Client: How does a binder cover an oily, largely helical patch while accommodating the charged and polar side chains around it? My target is ATP synthase subunit delta from a Marinimicrobia bacterium.

Its sequence is MENKQLIKKYALSIYSIGKKENVLEEIESGIRVVDFLYKQSSIFRYFLLTKKISEKNKKLILLDILKDRCSPYVLELIHIIIEKGDIKSLSAIINRFFVFVSNEADIIPVRIITPSELDNNTNKDLIGKIESKLNKKVNAKNEVDPKIIGGVKLMIGNKVIDGSVSHQLRKIKNALEQV

My starting minibinder is MADSEARLLRKWRRRAREWERGDHPPSSSEAMEFAASMIELIERLEADGRKEVAKVVLRLLARFLIKQARRERRRRR

Consultant: It has to match shape as well as chemistry. Here, binder helix 2 lies against target Tyr46 and Lys52, while helix 3 meets target Phe36, Ile43, Phe47, Ile61 and Ile65. All the structures and outcomes we discuss are computed, not measured.

Client: Tell me what p.Arg76Gly does to affinity for the target.

Consultant: It leaves predicted affinity about unchanged. Binder Arg76, near the end of helix 3, rests against target Phe36, whereas glycine makes no lasting contact. That contact seems dispensable, but the starting design remains the running best.

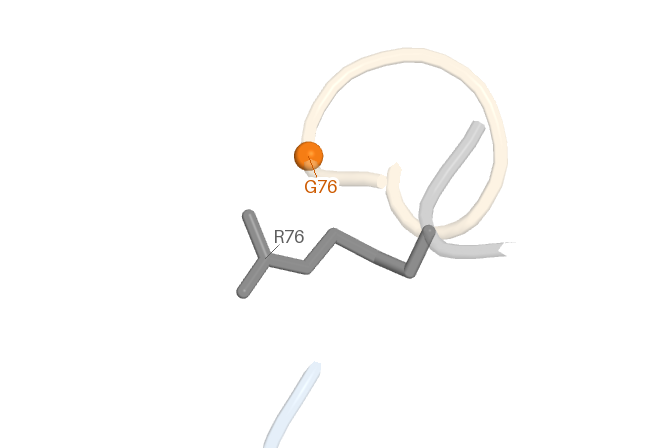
Binder edit p.Arg76Gly, with the old binder laid onto the new pose, the old side chain gray and the new orange; target residues, blue elsewhere, are too distant to draw. In every panel, a dashed line is a polar contact in that particular model; the discussion ignores those that don't recur across predictions.

Client: I'm curious whether p.Glu40Arg with p.Ala62Phe holds the target more firmly than the running best does.

Consultant: No, less firmly, by prediction. Binder Glu40 in helix 2 forms a salt bridge with target Lys52, and binder Ala62 in helix 3 sits against target Ile61. The variant has no reliable pose. Charge repulsion or crowding by the ring could each be responsible.

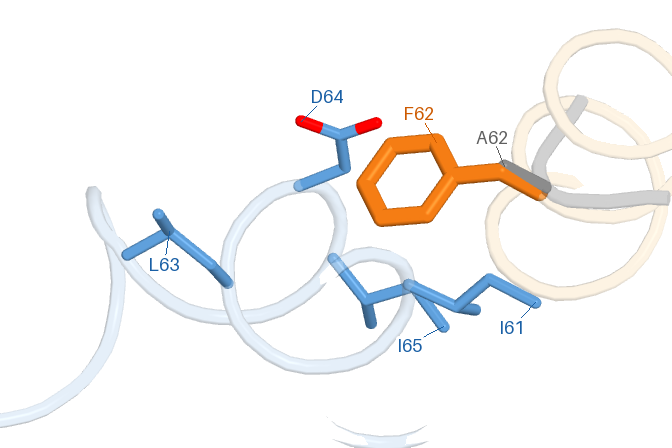
Binder edit p.Ala62Phe, laid onto the earlier pose, with target Ile61, Leu63, Asp64 and Ile65.

Client: Give a verdict on p.Ala62Pro: tighter, looser, or the same binding?

Consultant: Looser, as modelled. Alanine touches target Ile61, but the proline variant cannot be placed with confidence. Proline lacks the backbone hydrogen that a helix needs, so it probably distorts helix 3.

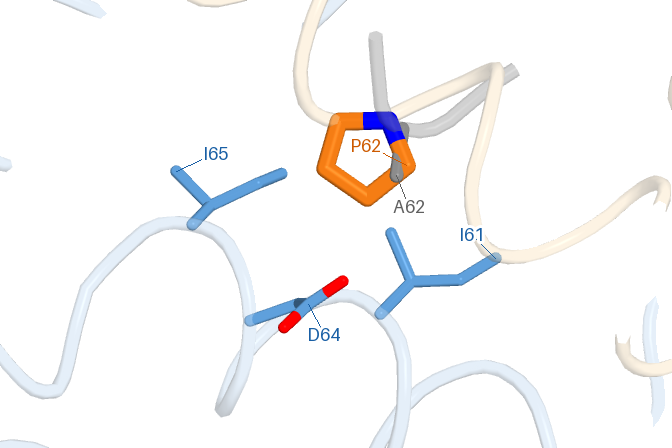
Binder edit p.Ala62Pro with target Ile61, Asp64 and Ile65.

Client: Would the binder bind better or worse after p.Leu61Gln?

Consultant: Worse, the prediction suggests. Binder Leu61 in helix 3 only grazes target Ile53 and Ile61, and with glutamine the pose is uncertain. Such light contact hardly explains the loss; perhaps leucine also supports the binder's own fold.

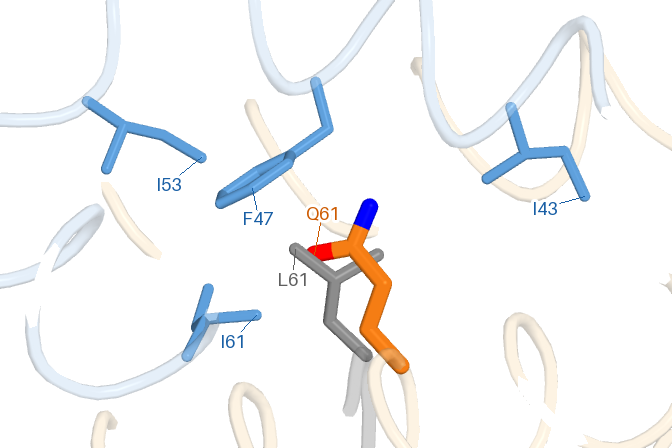
Binder edit p.Leu61Gln with target Ile43, Phe47, Ile53 and Ile61.

Client: Up, down, or flat: how does p.Glu40Met with p.Ala62Ile affect binding?

Consultant: Down, as computed, with no dependable pose. Methionine cannot form the salt bridge to target Lys52, and isoleucine adds branched bulk where alanine meets target Ile61. Binder position 62 may need a small, helix-friendly residue, though both bulky replacements come paired with the loss of binder Glu40.

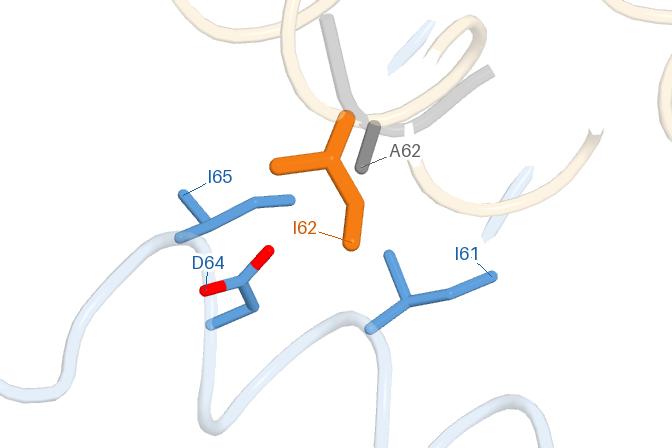
Binder edit p.Ala62Ile with target Ile61, Asp64 and Ile65.

Client: Could you help me understand how p.Glu43Asp with p.Glu46Asp affects recognition of the target?

Consultant: Predicted recognition suffers. In helix 2, binder Glu43 lies against target Lys52, and binder Glu46 hydrogen-bonds to target Asn57. The variant's contacts are unresolved. Aspartate keeps the charge but is shorter and less suited to helices, so charge alone seems insufficient.

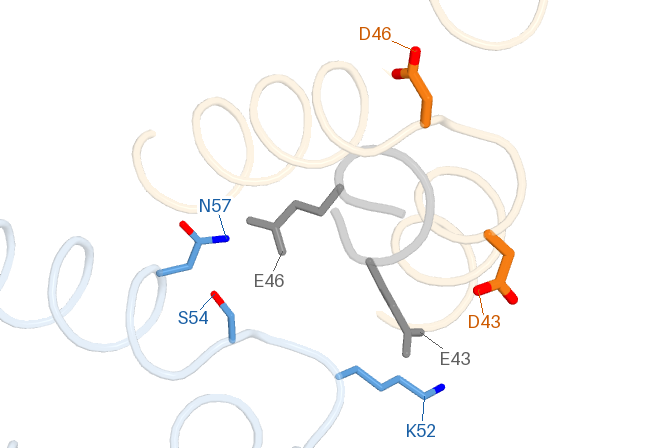
Binder edits p.Glu43Asp and p.Glu46Asp, laid onto the earlier pose, with target Lys52, Ser54 and Asn57.

Client: What does p.Glu43Gln with p.Glu46Asp do to affinity?

Consultant: It lowers predicted affinity, and the pose is again doubtful. Glutamine keeps the length but drops the charge beside target Lys52. This round and the previous one both shorten binder Glu46, so lost reach to target Asn57 is a plausible common cause, though neither isolates it.

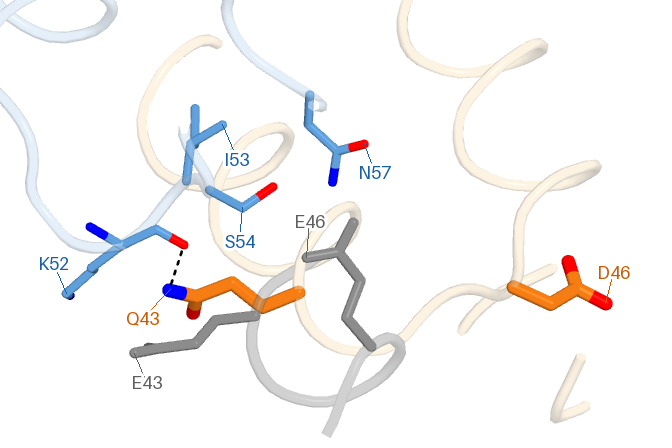
Binder edits p.Glu43Gln and p.Glu46Asp with target Lys52, Ile53, Ser54 and Asn57.

Client: Does p.Glu43Met with p.Leu65Glu leave the target bound more firmly?

Consultant: No, less firmly in the prediction, with no trustworthy pose. Binder Leu65 in helix 3 nestles among target Ile43, Phe47 and Ile65, where burying a charge is probably costly. Removing the acid beside target Lys52 may contribute too.

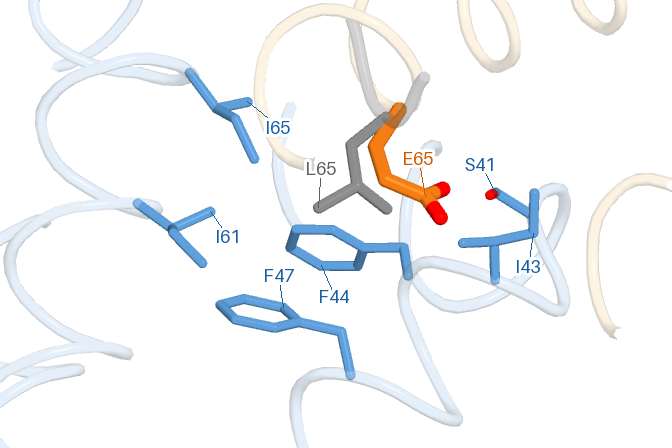
Binder edit p.Leu65Glu, laid onto the earlier pose, with target Ile43, Phe44, Phe47 and Ile65.

Client: Your verdict on p.Ala69Tyr: tighter, looser, or the same?

Consultant: Tighter, by prediction, and it becomes the running best. Binder Ala69 in helix 3 just brushes target Leu37, whereas tyrosine lies against target Val33, Phe36, Leu37 and Arg69. The ring likely covers oily surface that a methyl group leaves open. A close approach between two positive charges, binder Arg73 and target Arg69, also disappears.

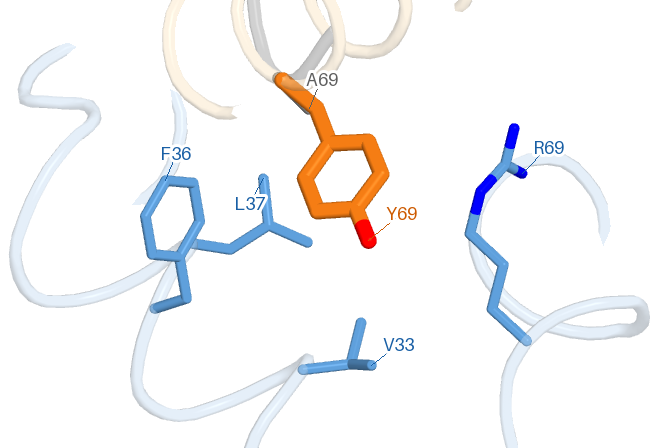
Binder edit p.Ala69Tyr with target Val33, Phe36, Leu37 and Arg69.

Client: Would that design bind better or worse after p.Glu40Tyr with p.Glu43Tyr?

Consultant: Far worse, as modelled. Both binder glutamates engage target Lys52, Glu40 through a salt bridge, and with two tyrosines no convincing pose emerges. Lost negative charge and added bulk are both plausible causes.

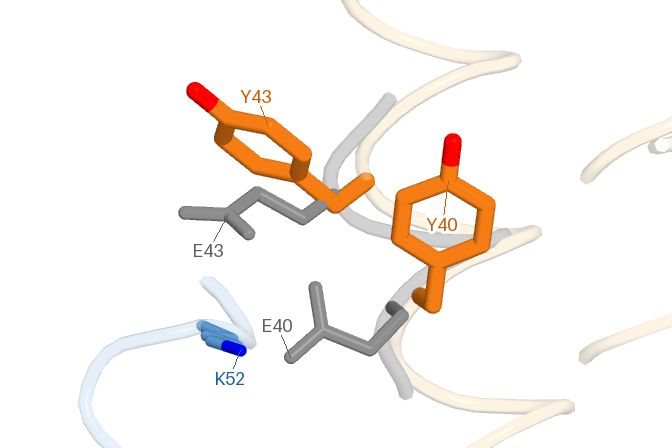
Binder edits p.Glu40Tyr and p.Glu43Tyr with target Lys52.

Client: Up, down, or flat for p.Ile39Tyr?

Consultant: Predicted binding goes sharply down. Binder Ile39 in helix 2 fits among target Tyr46, Thr50, Lys52 and Ile53, while the variant has no settled placement. I infer that this space cannot take a long, rigid ring.

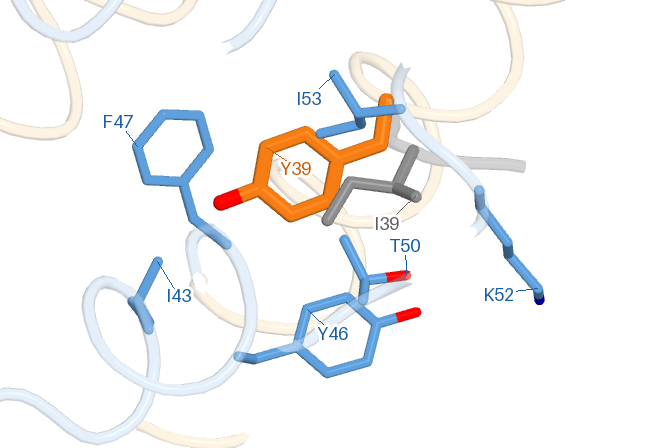
Binder edit p.Ile39Tyr with target Tyr46, Thr50, Lys52 and Ile53.

Client: I wonder how p.Ala36Ile with p.Glu43Asp affects recognition.

Consultant: Recognition is predicted to suffer. Binder Ala36 in helix 2 touches target Tyr46, and binder Glu43 touches target Lys52; the new contacts cannot be read reliably. Either the larger side chain or the shorter acid could be responsible, and this round cannot separate them.

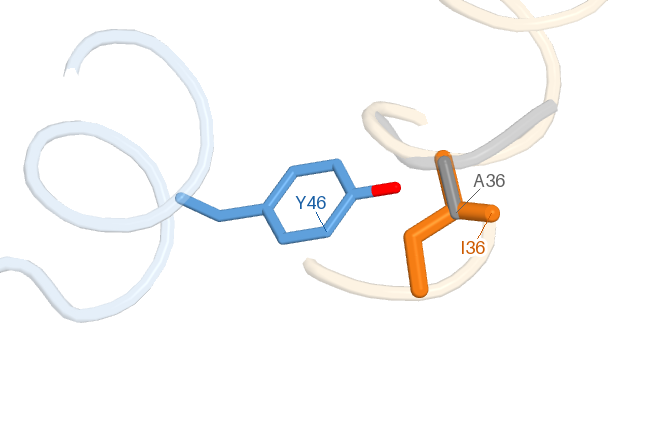
Binder edit p.Ala36Ile with target Tyr46.

Client: Tell me what p.Leu65Ile does to affinity.

Consultant: It raises predicted affinity, and joins p.Ala69Tyr in the running best. Both side chains contact target Ile43, Phe44, Phe47 and Ile65, but isoleucine branches nearer the backbone. Elsewhere, binder Gln68 now touches and hydrogen-bonds to target Ser41, binder Ala31 replaces Met32 against target Ile43, and binder Leu61 loses contact with target Ile61. The gain may come from this subtle reseating.

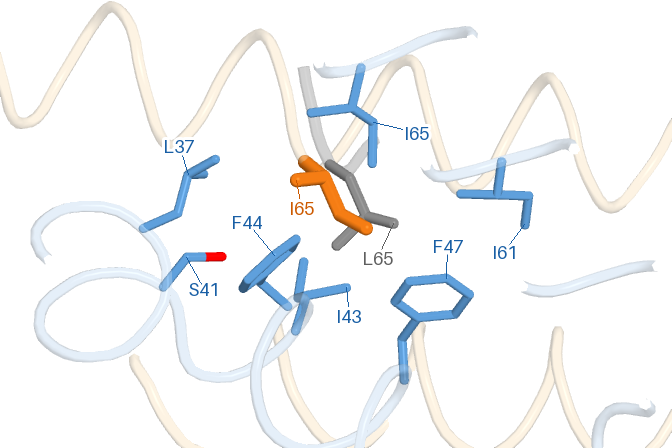
Binder edit p.Leu65Ile with target Ser41, Ile43, Phe44, Phe47 and Ile65.

Client: I'd appreciate your insight on whether p.Ala36Ile with p.Ile39Val holds the target more firmly.

Consultant: Yes, more firmly as computed, so both enter the running best. Binder Ile36 keeps alanine's contact with target Tyr46. Binder Val39 retains target Tyr46, Lys52 and Ile53 but gives up Thr50, and binder Gln68 gains contact with target Ile43. Shifting bulk along helix 2 may improve the fit, though neither edit earns the credit alone. Since binder Ile36 is tolerated here, p.Glu43Asp looks more suspect in the earlier pairing, unless Ile36 needs valine nearby.

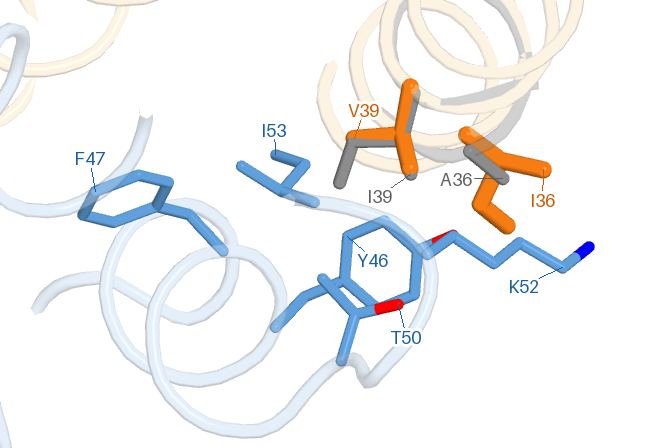
Binder edits p.Ala36Ile and p.Ile39Val with target Tyr46, Phe47, Thr50, Lys52 and Ile53.

Client: Tighter, looser, or the same with p.Leu58Lys?

Consultant: About the same, by prediction, so leucine stays. In helix 3, lysine keeps leucine's contacts with target Asn57 and Ile61 and adds a hydrogen bond to that asparagine. Binder Glu43 leaves target Lys52, touching target Ile53 and hydrogen-bonding to Asn57 and the Ser54 backbone. Binder Val39 loses target Ile53, and binder Ala62 loses target Ile61. The gains and losses appear to cancel.

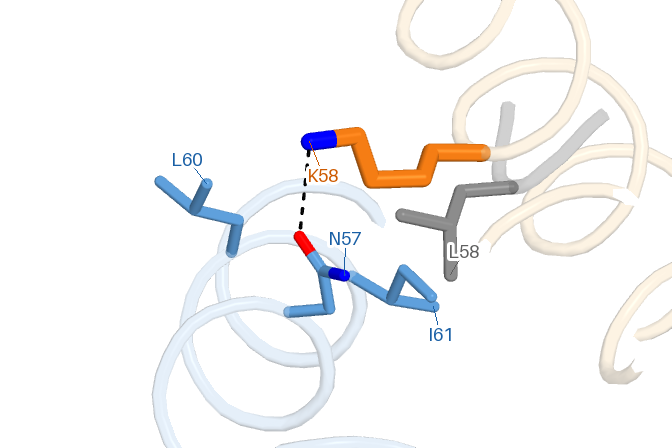
Binder edit p.Leu58Lys with target Asn57, Leu60 and Ile61.

Client: Would binding be better or worse after p.Arg73Leu?

Consultant: Neither; it is expected to be similar, and the running best stands. Arginine and leucine at this helix 3 position both lean on target Phe36, suggesting that the contact does not depend on charge.

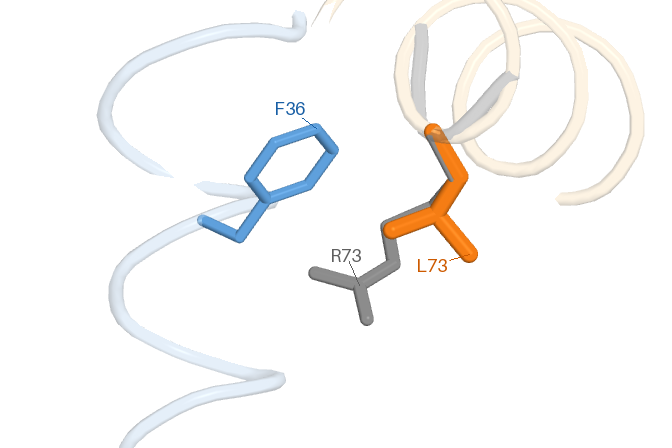
Binder edit p.Arg73Leu with target Phe36.

Client: Which design comes out best overall?

Consultant: The one carrying p.Ala36Ile, p.Ile39Val, p.Leu65Ile and p.Ala69Tyr. It is predicted to bind far better than the start, with a confidently modelled interface.

Its sequence is MADSEARLLRKWRRRAREWERGDHPPSSSEAMEFAISMVELIERLEADGRKEVAKVVLRLLARFIIKQYRRERRRRR

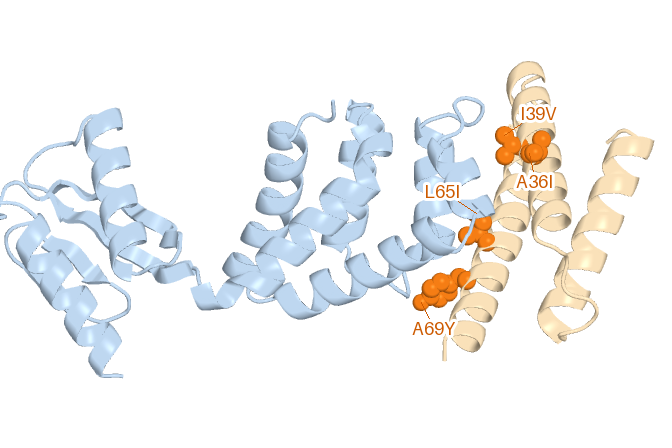
The whole final complex, with the target pale blue, the binder pale orange and the side chains that differ from the start as orange spheres.

Client: So what does this target want from a binder?

Consultant: The predictions favor a closely fitted hydrophobic centre. On binder helix 3, that means isoleucine at 65 against target Ile43, Phe44, Phe47 and Ile65, and tyrosine at 69 over target Val33, Phe36 and Leu37. On helix 2, they favor binder Ile36 and Val39 together beside target Tyr46.

Around that centre, they favor keeping the binder's glutamates at 40, 43 and 46, facing target Lys52 and Asn57, although that evidence comes entirely from paired edits. Binder Leu61 and Ala62 are also best retained, while positions 58, 73 and 76 tolerate the replacements tried.

On the binder, the predictions argue against tyrosine at 39, glutamine at 61 and proline at 62 and, less certainly, against bulk at 62, an acid at 65, or shortening or neutralising those glutamates.